The starting design was an antibody Fv, modelled against the strands and neighbouring loops of a DUF551 domain-containing protein from Mesorhizobium.

Target sequence: MWNPIASAPFGPSLQLAVFDQDGVHVLVFPCRKESMGWKNAATGARVEVHPTHWRPWDPEKGDWDPVRNSH

Starting design: VH: EVQLVQSGAEVKKPGSSVKVSCKASGGTLRYYLVSWVRQAPGQGLEWMGGIILMASQINYAQKFQGRVTITADESTSTAYMELSSLRSEDTAVYYCAREALTIPDSGTSWGQGTLVTVSS VL: NFMLTQPHSVSESPGKTVTISCTRSSGSIGRFGVYWYQQRPGSAPTTVIYRDDKRPSGVPDRFSGSIDSSSNSASLTISGLKTEDEADYYCQSRDSAFISAVFGGGTKLTVL

A model of the two together, with the target as the first chain:
């Protein structure tokens, strides 16, 4: 289940997506919310993305696959 | 529908560098994970590194760390792989491949391959 | 940091079913998706299965993929075997960095 980006919490690792006319565009790595954007939670690198939605990252299941977790 | 078109074969001397290009013909690389994979003669597939263009994130296989550089030019939909300090064991076919990060997805698309021969 | 082990070769007659295994040495096999690639001699690989059990458009439904968590392995199953299926087959899985991948050693399928 995807949540609007405005509700994204600081602290936990998140899976980010961009929803547009062409579909759901999902980052394959965990991100963490920063005061001025996003970082890759696995590498610490800054991520230049404008996400529209988020959901919790599940490291045990590889939650980056949006189709697998849609049930 | 989208083809990945790679630059042509190259013959190189040991110690030199090679830069292989991979262009998404009729499409984009922005919403994709792009990987570089090589295959030495008679051998299996070996992952070298990859890039996620929309996040500007790059990872390299430990074996190639320090010798491989992966870049992309989004305006031309072209990814590049440069391998430096070439040795004869770097003789291989080099492939680019891309995987969609969209729903629905279609798995991995592969370029045609680029033969790089390293000989004295 | 893990390995994927495949049998070196398998063979089977046309019309029959063959299964190619892919066993992961450490970490869960299905964690980040398992991919299967077909490569005919002199050609680039093509994808036959992605993310465990999904087929790209144009891949026949006689190709199927599965995960067995108890043996920490994935399988590619090809039913109704055709001579055109004769190729090398590679499995691929990812590590926790998500971009990074490992290939299995490949399996030569002979159709006799």
């Amino acid at each position: 289940m995807w949540n609007p980006i405005a509700s994204a919490p600081f602290g936990p690792s998140l899976q980010l997506a961009v929803f547009d006319q062409d579909g759901v565009h999902v980052l394959v790595f965990p991100c963490r919310k920063e005061s001025m954007g996003w970082k890759n939670a696995a590498t610490g690198a800054r991520v230049e993305v404008h996400p529209t939605h988020w959901r919790p990252w599940d490291p045990e299941k590889g939650d980056w696959d949006p189709v697998r977790n849609s049930h | 529908e989208v083809q990945l078109v790679q630059s042509g074969a190259e013959v190189k001397k040991p110690g030199s560098s090679v830069k292989v290009s991979c262009k998404a013909s009729g499409g984009t690389l922005r919403y994709y994970l792009v990987s570089w994979v090589r295959q030495a003669p008679g051998q299996g597939l070996e992952w070298m590194g990859g890039i996620i263009l929309m996040a500007s994130q790059i990872n390299y296989a430990q074996k190639f760390q320090g010798r491989v550089t992966i870049t992309a030019d989004e305006s031309t939909s072209t990814a590049y792989m440069e391998l430096s300090s070439l040795r004869s064991e770097d003789t291989a076919v080099y492939y680019c491949a891309r995987e969609a990060l969209t729903i629905p997805d279609s798995g991995t698309s592969w370029g045609q391959g680029t033969l790089v021969t390293v000989s004295s | 940091n893990f390995m994927l082990t495949q049998p070196h070769s398998v063979s089977e007659s046309p019309g029959k079913t063959v299964t190619i295994s892919c066993t992961r040495s450490s970490g869960s096999i299905g964690r980040f998706g398992v991919y299967w690639y077909q490569q005919r001699p002199g050609s680039a690989p093509t994808t036959v299965i992605y993310r465990d059990d999904k087929r790209p458009s144009g891949v026949p439904d006689r190709f199927s993929g599965s995960i067995d968590s108890s043996s920490n392995s994935a399988s590619l199953t090809i039913s109704g075997l055709k001579t055109e299926d004769e190729a090398d087959y590679y499995c691929q899985s990812r590590d926790s960095a998500f971009i990074s991948a490992v290939f299995g050693g490949g399996t030569k399928l002979t159709v006799l």

Binder residues are marked HC (heavy chain) or LC (light chain), and unmarked residues belong to the target. Numbering runs sequentially along each chain and follows no antibody scheme. All structures and outcomes here were computed by a predictive model, not measured.

The third HC loop lay along a target strand, with backbone hydrogen bonds from HC L101 to V26 and from HC I103 to V24. HC Y31 and HC T102 rested against H25, while HC I52, HC M54 and HC A55 covered a hydrophobic patch formed by L27, V28, F29 and V47. LC F98 nestled among V28, F29, P30, W57 and W64. Near the target's C-terminus, LC K54 lay against V67, and salt bridges joined LC R51 to D65 and LC D52 to R68. This design served as the current lead until another outperformed it.

The first design combined HC Q57L, LC F32L and LC R51D, and it scored below the current lead. Previously, HC Q57 had hydrogen-bonded to T43, LC F32 had grazed W64, and LC R51 had contacted W64 while pairing with D65. The variant could not be placed reliably on the target, so its contacts were unknown. An aspartate facing D65 may have turned attraction into repulsion, but any of the three replacements could have contributed.

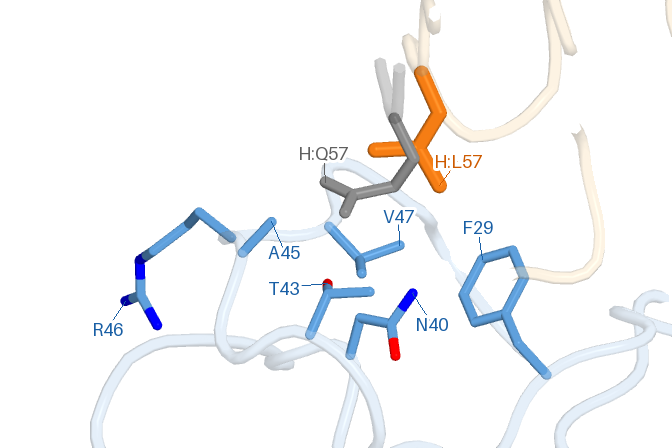
HC Q57L is shown near target F29, N40, T43, A45, R46 and V47, with the old side chain gray, the new one orange and the target residues blue. Only one of the repeated predictions is pictured each time, with dashes for its possible hydrogen bonds; the text follows the consensus of the predictions, so the two can differ.

HC Y31K together with LC F32Y scored about level with the current lead. HC K31 gave up the tyrosine's contact with H25, and LC Y32 found no stable partner. The binder shifted, gaining a salt bridge from HC R30 to E48 and a backbone hydrogen bond from HC I103 to V26, while HC M54 left L27 and HC I103 left V67. Gains and losses may have cancelled, and neither replacement was kept.

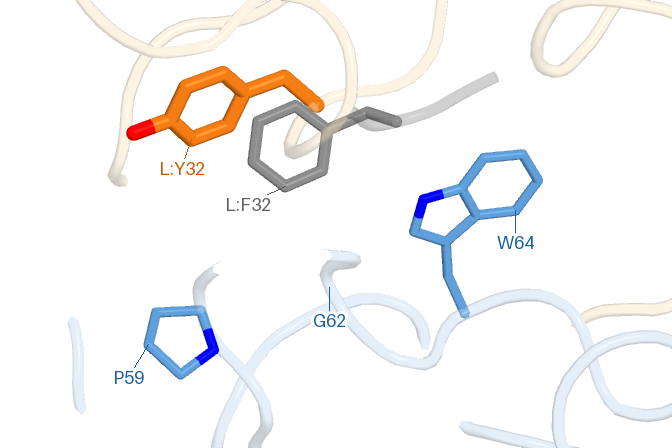
LC F32Y is shown with target P59, G62 and W64.

The predicted effect of HC I103N was roughly neutral, and the current lead stayed. The isoleucine had touched P66 and V67 besides bonding to the V24 backbone, whereas the polar asparagine held no lasting contact. The LC also lost its bonds to R68. In possible compensation, HC Y31 gained a hydrogen bond to D20, HC M54 reached H25 and HC A55 reached L27.

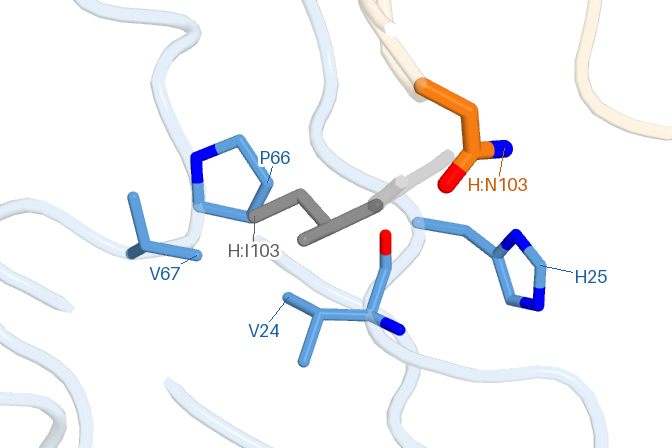
HC I103N is shown with target V24, H25, P66 and V67.

HC Q57E performed much like the current lead in silico. Glutamate is close to glutamine in shape, and it preserved the hydrogen bond to T43 while settling against T43 and A45. HC I103 also added contacts with V26 and V28. These extra contacts brought no clear advantage, and the replacement was not carried forward.

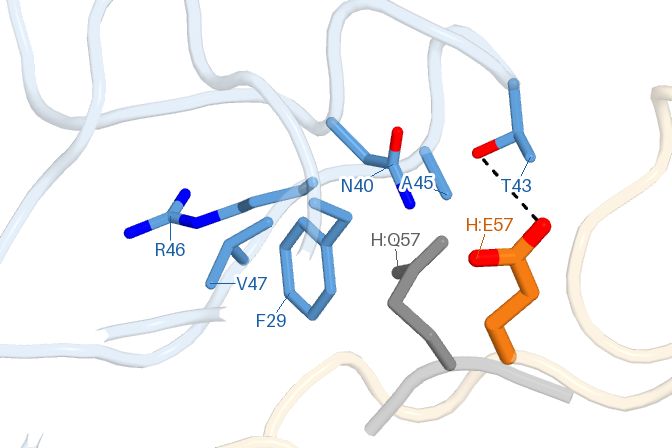
HC Q57E appears beside target F29, N40, T43, A45, R46 and V47.

A design carrying HC Y31F, HC A55R and HC I103L underperformed the current lead in silico. The original residues had met H25, the F29 and V47 patch, and the surface around V24, P66 and V67, respectively. No dependable arrangement emerged for the variant. A long, charged arginine would plausibly fit poorly where a small alanine had faced hydrophobic side chains, although the other two replacements could not be excluded as causes.

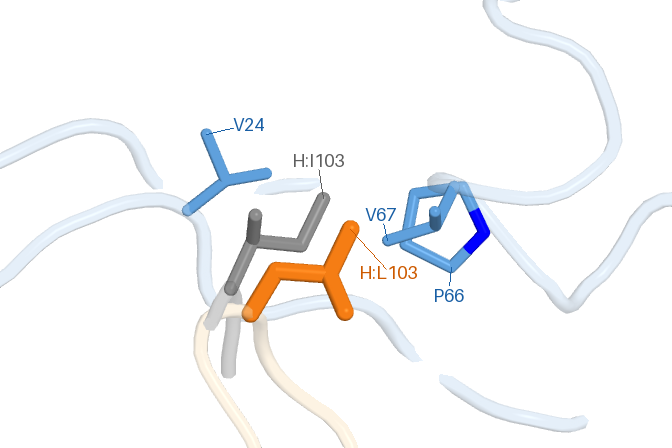
HC I103L, laid onto the earlier design's pose, is shown with target V24, P66 and V67.

Pairing HC Y31V with HC E99G left the prediction essentially unchanged. Valine still rested against H25, suggesting that this contact did not require an aromatic ring. HC E99 had only brushed W64, so glycine removed little direct contact. LC F98 gained a contact with G62 and LC I99 one with F29, while the LC bonds to R68 disappeared. The starting design remained the current lead.

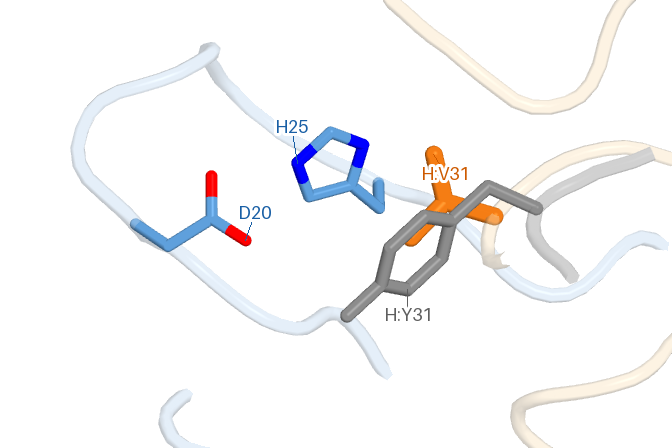
HC Y31V is shown with target D20 and H25.

LC K54E scored far above the current lead. The lysine had lain against V67, whereas the glutamate made only glancing contact with R68. Exchanging a positive charge for a negative one beside that arginine probably improved the local electrostatics, even without a salt bridge of its own. Farther away, HC Y31 gained a hydrogen bond to D20, HC M54 met H25 and HC A55 met L27, while LC G30 lost its bond to R68. The same HC gains had accompanied HC I103N without benefit, so they seemed unlikely to be the whole explanation. This design became the current lead.

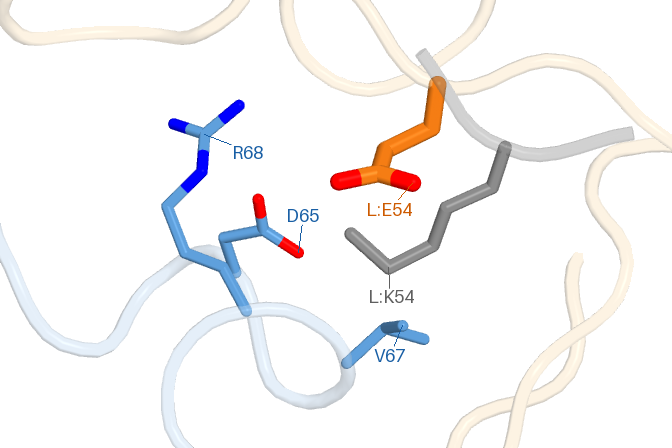
LC K54E is shown with target D65, V67 and R68.

With HC A55V, HC L101F and LC S96Y added together, the predicted effect was strongly negative. In the current lead, HC A55 touched L27 and bonded backbone to backbone with E48, HC L101 paired with V26 and touched V28, and LC S96 skimmed A42. The variant had no trustworthy placement. Each replacement added bulk, which may have prevented the close approach that backbone hydrogen bonds need, but their effects could not be separated.

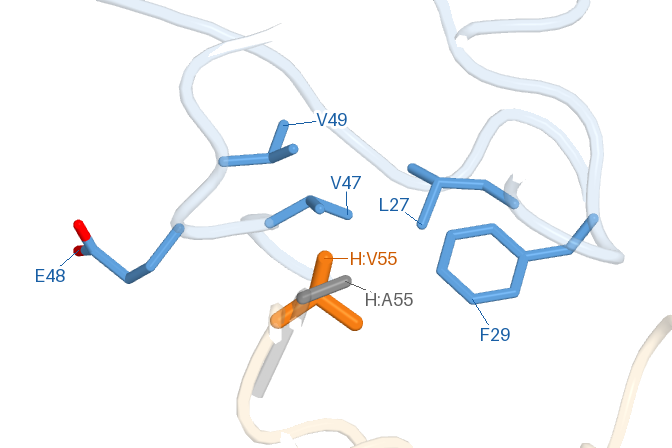
HC A55V appears among target L27, F29, V47, E48 and V49.

HC I52V with HC M54G scored far below the current lead. HC V52 retained the contact with F29. HC M54, however, had spread across H25, V26 and L27, and glycine, having no side chain, merely grazed E48 and V49. Hydrogen bonds from HC Y31 to D20 and from HC T102 to H25 also vanished. Uncovering the strand surface was a likely cause, though the shorter side chain at HC 52 may have contributed.

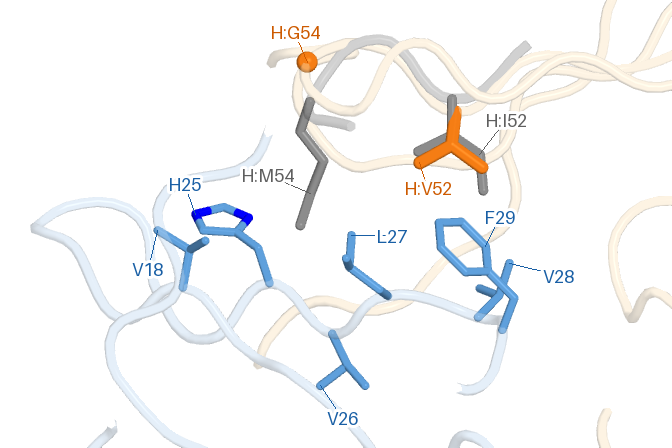
HC M54G and HC I52V are shown with target V18, H25, V26, L27, V28 and F29.

The combination of HC A100S and HC T102S outperformed the current lead in silico. HC A100 had lacked a consistent partner, and its replacement lightly touched P66. HC S102 kept the threonine's hydrogen bond to H25 but lost its packing there. Contacts from HC I103 to V24 and from LC R31 to P59 were also reduced, so the contacts did not explain the improvement. Both serines were carried forward, alongside LC K54E, in the new current lead.

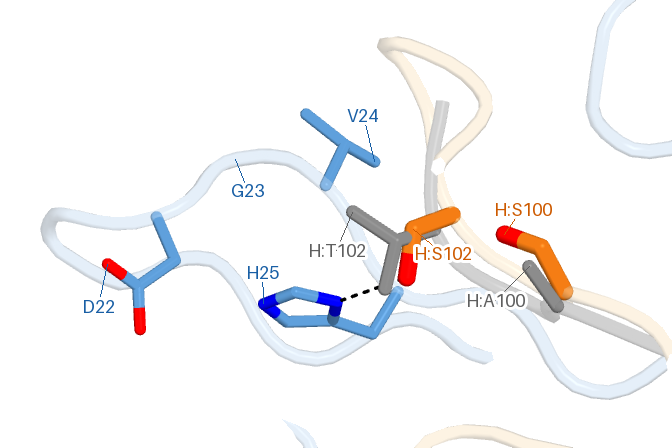
HC T102S and HC A100S are shown with target D22, G23, V24 and H25.

HC I52L underperformed the current lead by a wide margin in silico. Leucine kept the contact with F29 and added one with L27, but HC M54 lost V26, HC Q57 lost V47 and LC R51 lost P66. Leucine and isoleucine are the same size and differ in where they branch, so the result suggested that shape here influenced how the surrounding interface fitted.

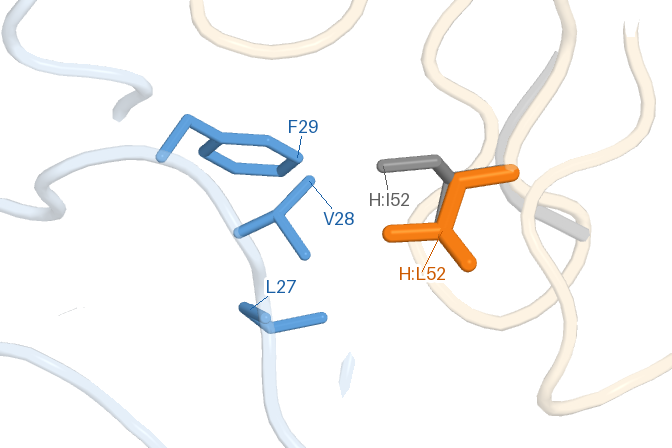
HC I52L appears beside target L27, V28 and F29.

For HC L101Y combined with HC I103M, the predicted effect was large and negative. Both new residues preserved the backbone hydrogen bonds and packing partners of the old ones, and the tyrosine additionally reached W64. Elsewhere, HC M54 lost V26 and LC R51 lost P66. These modest changes did not readily account for the size of the drop, although the larger ring may have strained the fit.

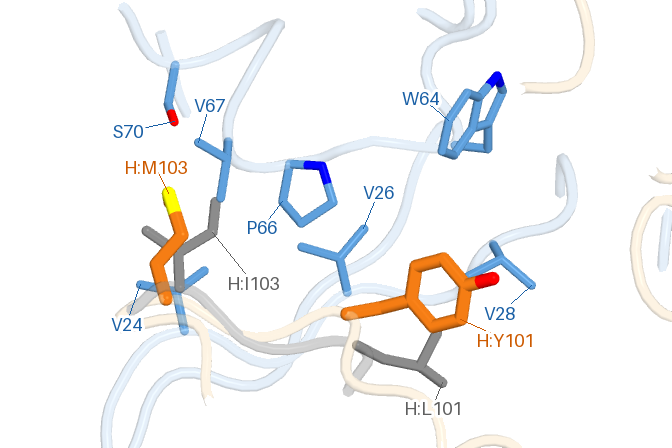
HC I103M and HC L101Y are shown with target V24, V26, V28, W64, P66, V67 and S70.

The design with HC Q57W scored far below the current lead. By this stage the glutamine lay against F29 and V47 and hydrogen-bonded to N40 and the backbone of R46. Tryptophan exchanged all of this for a contact with A45. Its bulky ring probably could not occupy a site suited to a slender side chain with a polar tip, a description that also fitted the glutamate tolerated earlier.

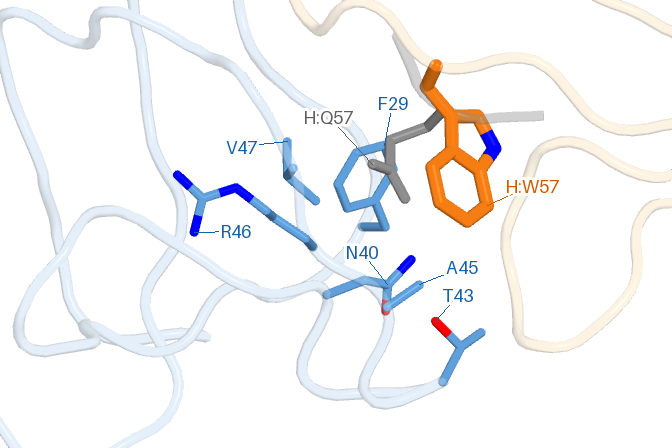
HC Q57W is shown with target F29, N40, T43, A45, R46 and V47.

HC I103F made no appreciable difference in silico and was not kept. Phenylalanine maintained the backbone bond to V24 and the contact with V67, trading P66 for S70. Together with the earlier asparagine result, this suggested that the position accepted quite different side chains.

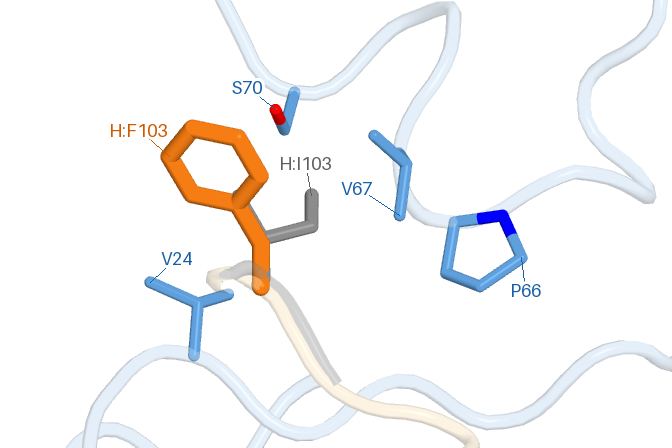
HC I103F appears beside target V24, P66, V67 and S70.

HC M54F, LC F32Y and LC D52G came together in a design that scored above the current lead. Where the methionine had covered H25, V26 and L27, HC F54 spanned V18, H25, L27 and V49. LC Y32 had no persistent contact, and LC G52 gave up the aspartate's contact with W64 and its salt bridge to R68. An aromatic ring covering more of the hydrophobic strand surface was a plausible source of the gain, but no design tested it alone. All three replacements passed into the current lead.

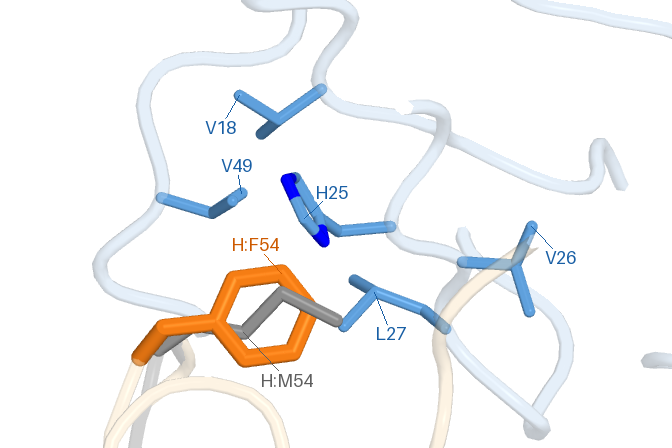
HC M54F is shown with target V18, H25, V26, L27 and V49.

On its own, HC L101Y had a strongly negative predicted effect. Tyrosine still bonded to the V26 backbone and touched V28, but HC A55 lost its backbone hydrogen bond to E48. New contacts with W64, D65 and S70 evidently did not compensate. This design isolated the tyrosine as unfavorable and agreed with both earlier designs that had an aromatic residue at HC 101. A ring there may have altered how the binder sat against the strands.

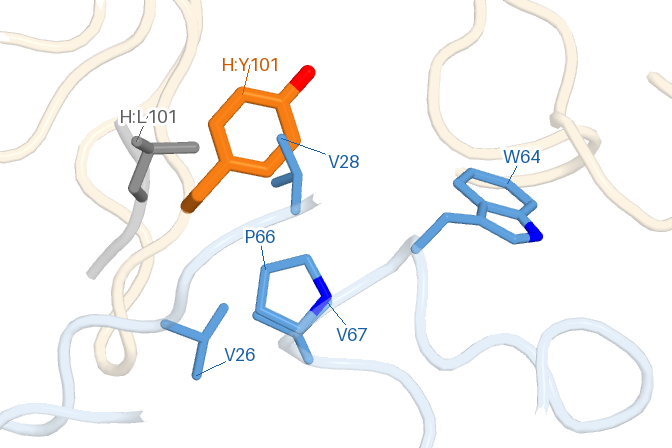
HC L101Y is shown with target V26, V28, W64, P66 and V67.

The best design overall carried HC M54F, HC A100S, HC T102S, LC F32Y, LC D52G and LC K54E. It scored far above the starting design, and its interface was predicted with confidence.

Final design: VH: EVQLVQSGAEVKKPGSSVKVSCKASGGTLRYYLVSWVRQAPGQGLEWMGGIILFASQINYAQKFQGRVTITADESTSTAYMELSSLRSEDTAVYYCARESLSIPDSGTSWGQGTLVTVSS VL: NFMLTQPHSVSESPGKTVTISCTRSSGSIGRYGVYWYQQRPGSAPTTVIYRGDERPSGVPDRFSGSIDSSSNSASLTISGLKTEDEADYYCQSRDSAFISAVFGGGTKLTVL

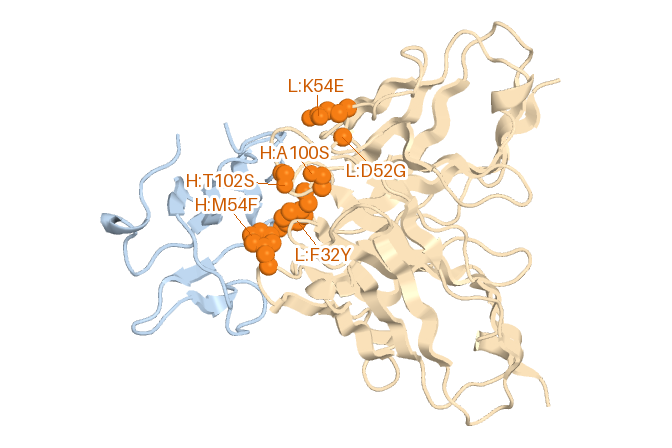
The whole final complex is shown with the target pale blue, the binder pale orange and the side chains that differ from the start as orange spheres.

Taken together, the predictions favored a binder that paired its backbone with the target's, through HC L101 to V26, HC I103 to V24 and HC A55 to E48, and covered the adjoining hydrophobic surface. That cover came from a large nonpolar side chain at HC 54, phenylalanine in the best design, and from HC I52, LC F98 and LC I99 around F29. Leucine was preferred at HC 101 and a small alanine was retained at HC 55, whereas HC 103 was permissive.

Around this core, the predictions favored a slender polar residue at HC 57 for N40 and the R46 backbone, and serines at HC 100 and HC 102, the latter bonding to H25. Glutamate in place of lysine at LC 54, near R68, gave the clearest gain from a single replacement. The final model also matched charges by pairing LC D53 with R68 and LC R31 with E60.

The predictions argued against tyrosine at HC 101, tryptophan at HC 57 and leucine at HC 52. With less certainty, because these came only in combinations, they also disfavored phenylalanine at HC 101, glycine at HC 54, larger residues at HC 55 and an acidic residue at LC 51 facing D65.